The target is small ribosomal subunit protein bS6 from an Acidobacteriota bacterium.

Target sequence: MLMKTYEVMFIIIPNAAEEEIDKVIGQMEAGVKSMQGEVVSVEKMGKRKLAYRIGKFEEGFYVLFNIKANGEVVKEFERRLRVADSVLRYITVRVDKALKRVEKVKAIRLKKVRRKSRGVQPEATATGI

Starting minibinder: GEEEEEEYELETAEDYIKYAEDMLEEAKEIGNEKLIKLYSLLLEVAKTAKDPYWIFYEMMMLAQEYAPEIYEELEEEEEEEEQ

All structures and outcomes here are computed, and none has been confirmed by experiment.

## Variant 1

If we change the binder's Glu9 to Thr and Met61 to Phe, should we expect it to improve? Glu9, in the strand, has no steady target contact. Met61, in helix 3, rests on target Met9, Ile11 and Ile91.

Prediction: Yes, improvement is expected, and this becomes the parent sequence. The pose shifts, and Phe61 keeps those contacts while adding target Arg89 and Tyr90. The ring probably covers this hydrophobic patch better, though Thr9 may also contribute.

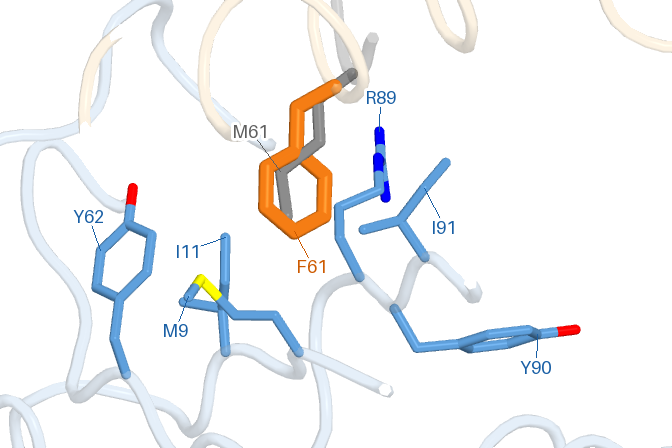
Met61 to Phe near target Met9, Ile11 and Ile91, with the old side chain gray, the new one orange and target residues blue. Each close-up shows one of several predicted models, with close polar atoms joined by dashes; the text follows the consensus of the predictions, so the two can differ.

## Variant 2

Do Glu3 to Ser, Gln64 to His and Glu65 to Gln leave affinity intact? Glu3, in the strand, has no steady partner. In helix 3, Gln64 hydrogen-bonds to the backbone of target Tyr90, and Glu65 forms a salt bridge with target Arg89.

Prediction: No, modelled affinity drops. The pose moves, His64 loses the backbone bond, and Gln65 offers Arg89 only a neutral hydrogen bond. Either change could explain the decline.

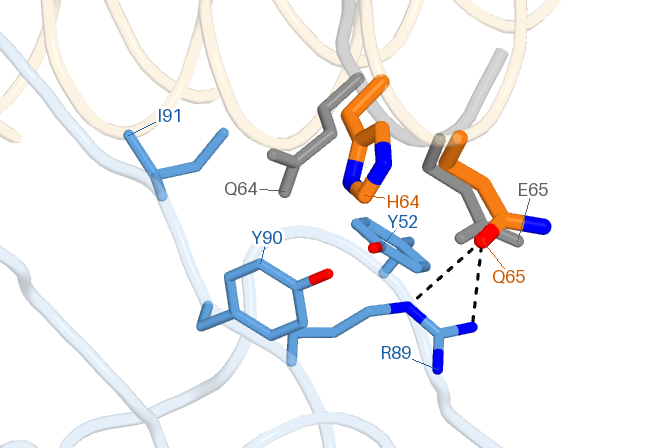
Gln64 to His and Glu65 to Gln near target Tyr52, Arg89, Tyr90 and Ile91, with the old binder overlaid on the new pose.

## Variant 3

Do Glu11 to His, Leu62 to Phe and Glu78 to Leu strengthen the binder's hold? Loop residue Glu11 makes no lasting contact, Leu62 in helix 3 lies against target Ala51 and Tyr52, and Glu78 in helix 4 grazes target Arg94, Lys97 and Arg101.

Prediction: No, binding is expected to weaken. Phe62 keeps the same partners and Leu78 engages target Arg101, but the pose shifts and binder Glu6 loses its salt bridge to target Arg114. No single culprit stands out.

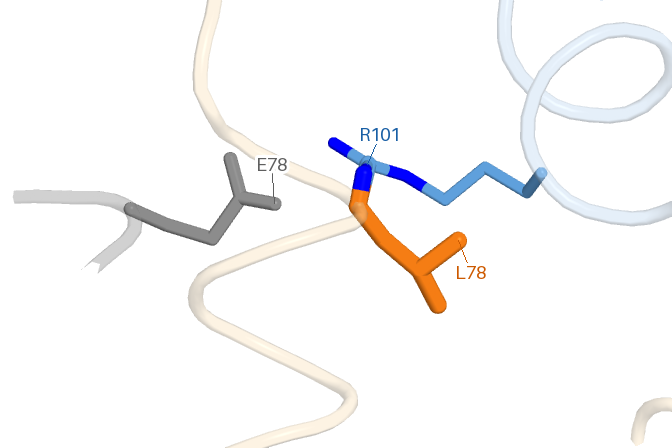
Glu78 to Leu beside target Arg101, with the old binder overlaid on the new pose.

## Variant 4

Are Phe61 to Ile and Glu82 to Ala harmful or helpful to the complex? Phe61 covers the target patch around Met9, Ile11 and Ile91. Glu82, ending helix 4, bonds with target Tyr6 and Arg94.

Prediction: Very harmful. In a shifted pose, Ile61 reaches only Ile91, and Ala82 gives up the polar bonds. The shorter, branched isoleucine probably leaves the patch underfilled, although the substitutions are not separated.

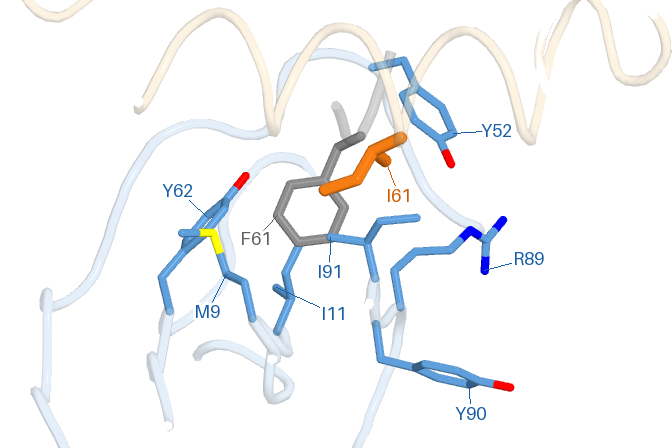
Phe61 to Ile near target Met9, Ile11, Tyr90 and Ile91.

## Variant 5

Please excuse the basic question, but what do Glu6 to Val, Glu26 to Asp and Glu78 to Leu do to affinity? Glu6, in the strand, pairs with target Arg114. Glu26, in helix 1, brushes target Leu110, and Glu78 lightly touches the basic residues around target Arg94.

Prediction: They raise computed affinity, giving a new parent sequence. The pose changes, and binder Val6 and Glu2 make backbone hydrogen bonds with target Lys112 and Lys116. Asp26 takes over the Arg114 salt bridge, while Leu78 meets target Ile108. Valine favors strands and may encourage this pairing, but the credit belongs to the combination.

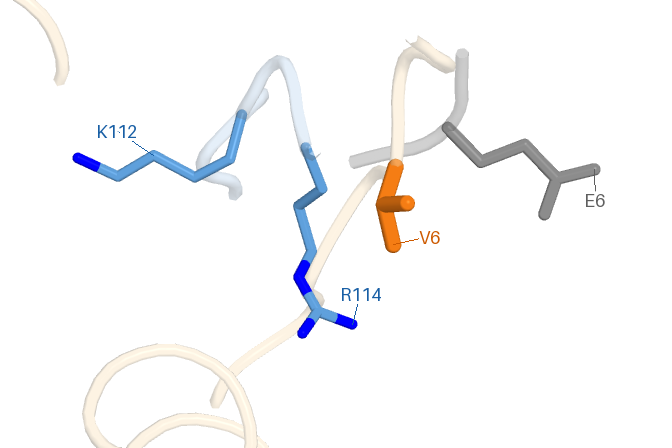
Glu6 to Val beside target Lys112 and Arg114, with the old binder overlaid on the new pose.

## Variant 6

If we introduce Glu2 to Thr and Lys28 to Val, should we expect improvement? Glu2, just before the strand, lies against target Lys116 and bonds to its backbone. Lys28, in helix 1, has no steady target contact.

Prediction: No, expect a steep decline. Thr2 keeps the backbone bond but loses the packing. Removing an acid beside a lysine may hurt, and valine suits helices poorly, yet the contacts hardly explain so large a drop.

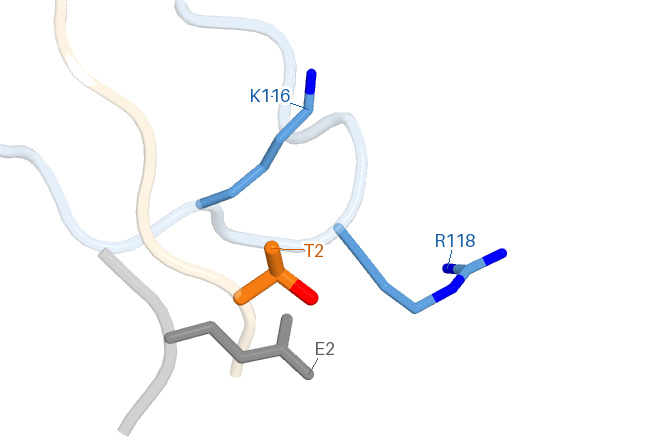
Glu2 to Thr near target Lys116 and Arg118.

## Variant 7

Does affinity survive Glu29 to His and Trp54 to Gln? Glu29, in helix 1, forms a salt bridge with target Arg115. Trp54, in helix 3, sits against target Met9, Met45, Arg48 and Tyr62.

Prediction: No, predicted affinity falls sharply. Gln54 makes only a hydrogen bond to Arg48, and His29 trades the salt bridge for a hydrogen bond. Losing tryptophan's broad nonpolar face is a plausible main cause, though it is not tested alone.

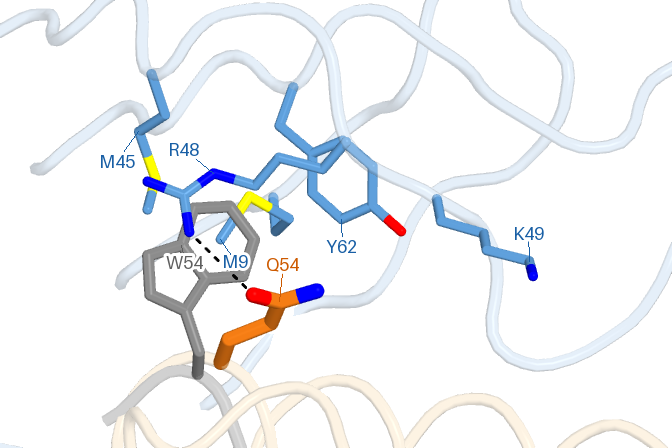
Trp54 to Gln near target Met9, Met45, Arg48 and Tyr62.

## Variant 8

Do Tyr66 to Phe and Glu82 to Ala tighten the binder's grip? Tyr66, in helix 3, leans on target Tyr52. Glu82 pairs with target Arg94 but also lies near the negatively charged target Asp96.

Prediction: Yes, modelled binding strengthens, and both are carried forward. Phe66 still meets Tyr52, while Ala82 only skims Arg94 and Asp96. Relief of charge repulsion may outweigh the lost salt bridge. Ala82 is tolerated here, which points toward Ile61 as the trouble in variant 4.

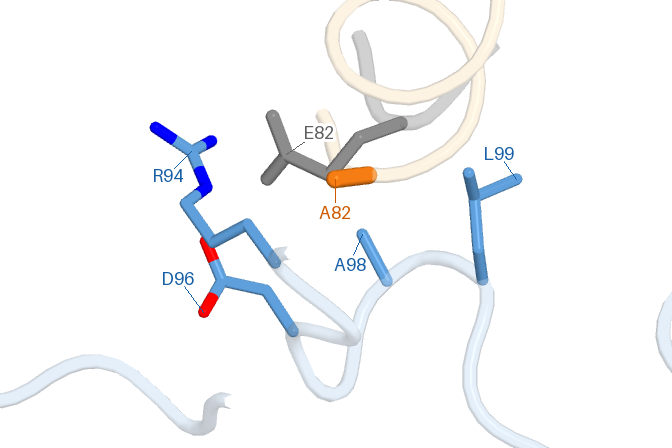
Glu82 to Ala near target Arg94 and Asp96.

## Variant 9

Does Tyr57 to Ile harm or help the complex? Tyr57, in helix 3, hydrogen-bonds to target Glu7 and touches target Met9, Ile91 and Val93.

Prediction: Neither; it is roughly neutral, and the parent sequence stays. Ile57 loses Glu7 and Val93 but retains Met9 and Ile91. That hydrophobic contact seems sufficient in this background.

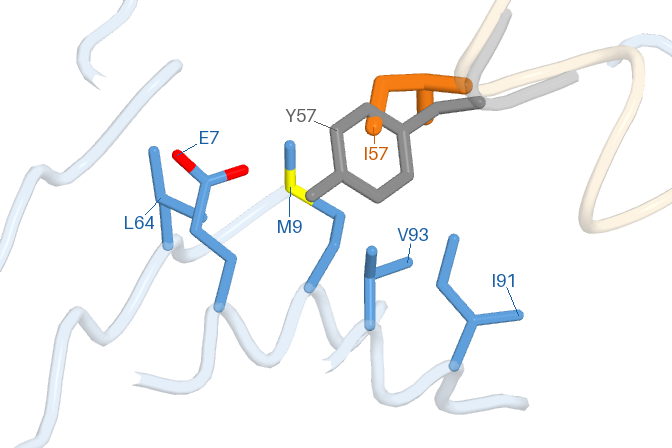
Tyr57 to Ile near target Glu7, Met9, Ile91 and Val93.

## Variant 10

What do Glu4 to Met and Glu79 to Gly do to affinity? Glu4, in the strand, bonds to the backbone of target Arg114 and rests against target Lys116. Glu79, in helix 4, grazes target Arg94.

Prediction: They reduce expected affinity. Met4 keeps the backbone bond but leaves Lys116, and Gly79 has no steady contact. Both remove acids near basic target residues, and glycine may also loosen the helix.

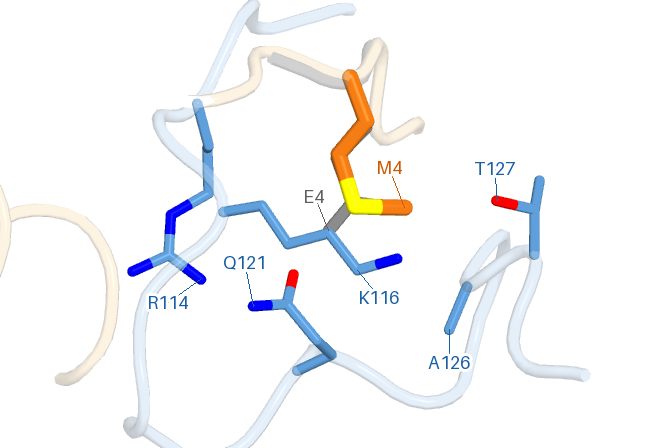
Glu4 to Met near target Arg114 and Lys116.

## Variant 11

Should we expect a better binder from Pro52 to Met, Leu78 to Ile and Ala82 to Val? Pro52, in helix 3, has no steady target contact. Leu78 nestles against target Val93 and Ile108, and Ala82 brushes target Arg94 and Asp96.

Prediction: No, expect a large decline. Ile78 loses both hydrophobic partners, the pose shifts, and the binder's strand loses its backbone bonds to target Lys112 and Lys116. Isoleucine and valine branch close to the backbone and may unsettle helix 4, though replacing the proline could matter too.

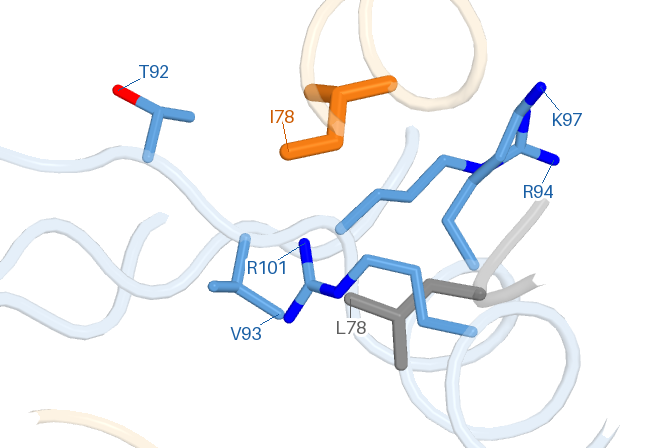
Leu78 to Ile near target Val93 and Arg94, with the old binder overlaid on the new pose.

## Variant 12

Do Leu10 to Asn, Leu24 to Asn and Glu77 to Thr leave affinity intact? Leu10, in the strand, shares a backbone hydrogen bond with target Ile108. Leu24, in helix 1, has no steady target partner, and Glu77, in helix 4, touches target Leu110.

Prediction: No, computed affinity drops greatly. The binder cannot be placed reliably, so its new contacts are unknown. Replacing leucines with polar asparagines may undermine its own fold.

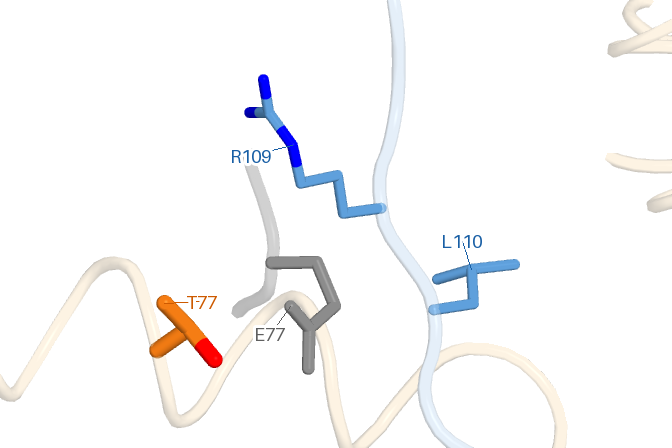
Glu77 to Thr near target Arg109 and Leu110, with the variant overlaid on the earlier pose.

## Variant 13

Do Val6 to Glu, Phe61 to Ile and Ala82 to Glu strengthen the binder's hold? Val6 pairs with the backbone of target Lys112, Phe61 spans the patch from target Met9 to Ile91, and Ala82 sits loosely by target Arg94 and Asp96.

Prediction: No, modelled binding gets much weaker. Glu6 keeps the backbone bond and adds a salt bridge to target Arg114, while Glu82 finds no steady partner. Ile61 again reaches only Ile91, making it the leading suspect.

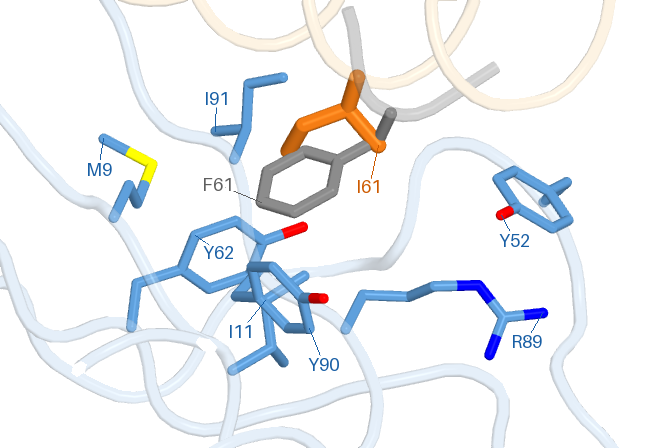
Phe61 to Ile near target Met9, Ile11, Arg89 and Ile91.

## Variant 14

Is Glu58 to Gln harmful or helpful? Glu58, in helix 3, hydrogen-bonds to target Tyr62.

Prediction: Helpful, and it joins the parent sequence. Gln58 loses that bond and only grazes target Met9, Ala51 and Tyr62, so the contacts do not explain the gain. A neutral amide may be easier than a charge to shelter beside this largely nonpolar surface.

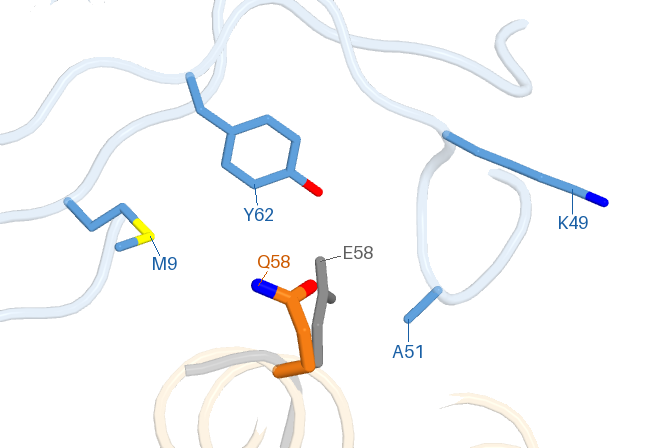
Glu58 to Gln near target Met9, Ala51 and Tyr62.

## Variant 15

What does Glu75 to Leu do to affinity? Glu75, in helix 4, makes no lasting contact with the target.

Prediction: It leaves expected affinity about the same and is not kept. Leu75 just brushes target Thr92, probably burying too little surface to matter. Binder Asp22 and Glu25 also lose bonds to target Arg114, without evident cost.

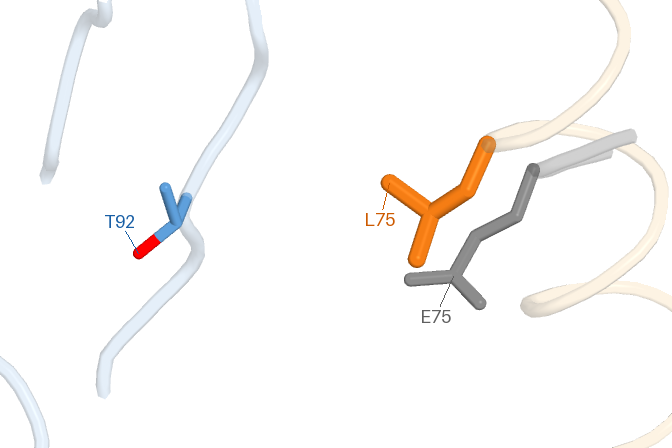
Glu75 to Leu beside target Thr92.

## Variant 16

If we introduce Ile17 to Val, Tyr19 to Phe and Tyr57 to Ile, should the binder improve? In helix 1, Ile17 has no steady target contact and Tyr19 rests on target Leu110. Tyr57 still bonds to target Glu7 and touches target Met9, Ile91 and Val93.

Prediction: No, expect a decline. Phe19 adds target Lys112, but Ile57 loses Glu7 and Val93, and binder Tyr53 stops packing against Glu7. These losses may matter more now, or the smaller Val17 may weaken the binder's core.

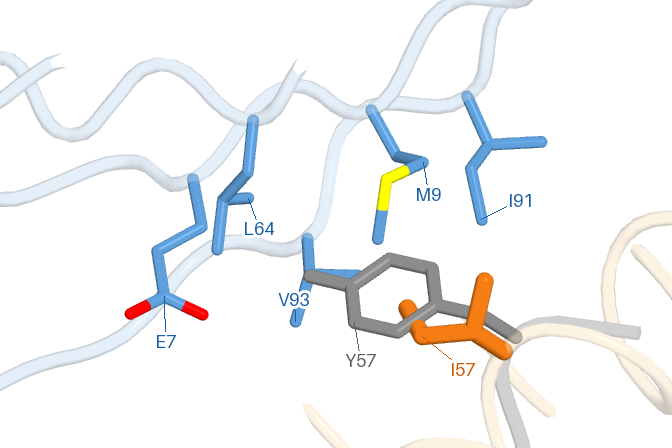
Tyr57 to Ile near target Glu7, Met9, Leu64 and Val93.

## Variant 17

Does Tyr57 to Ile alone leave affinity intact in the current parent sequence? The tyrosine's hydroxyl reaches target Glu7, while its ring lies on target Met9, Ile91 and Val93.

Prediction: No, predicted affinity drops. Ile57 again retains only Met9 and Ile91, so this substitution could account for the decline in variant 16. It was neutral in variant 9, before Gln58 arrived, suggesting that its cost depends on its neighbor.

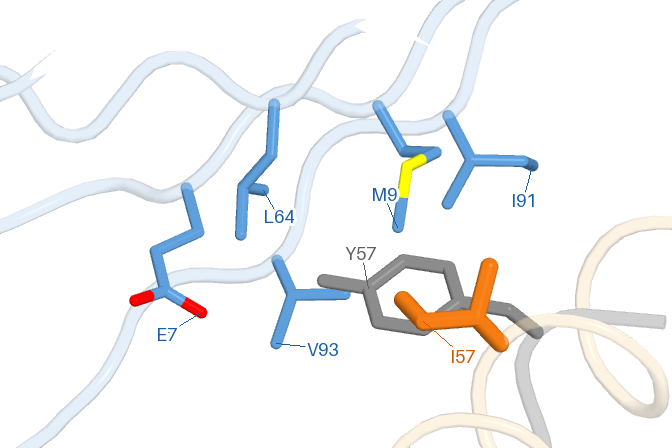
Tyr57 to Ile among target Glu7, Met9, Leu64, Ile91 and Val93.

## The final design

Variant 14 is the best overall, with a confidently modelled interface and far better predicted binding than the start. It carries Val6, Thr9, Asp26, Gln58, Phe61, Phe66, Leu78 and Ala82.

Final sequence: GEEEEVEYTLETAEDYIKYAEDMLEDAKEIGNEKLIKLYSLLLEVAKTAKDPYWIFYQMMFLAQEFAPEIYEELEEELEEEAQ

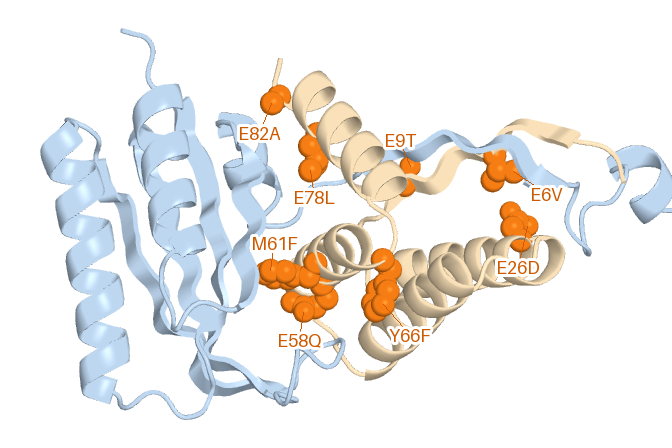
The final complex, with the target pale blue, the binder pale orange and side chains that differ from the start as orange spheres.

## What does this target want?

The predictions favor large aromatic side chains on binder helix 3: Trp54 against target Met45, Arg48 and Tyr62, Phe61 over target Met9, Ile11 and Ile91, and Tyr57 reaching target Glu7. Nearby, they favor neutral Gln58, with Gln64 bonding to the backbone of target Tyr90 and Glu65 pairing with target Arg89.

They also favor a binder strand, including Val6 and Leu10, that pairs with the target's backbone from Ile108 to Lys116. Acids at binder positions 2, 4, 26 and 29 suit the basic residues there. In helix 4, Leu78 suits target Ile108, and small, neutral Ala82 avoids repelling target Asp96.

The predictions argue against shrinking the helix 3 aromatics, stripping acids that face the basic stretch, making the leucines polar, or putting glycine, valine or isoleucine into the end of helix 4. Most of these preferences come from combined substitutions, so they are less certain than those at positions 57 and 58.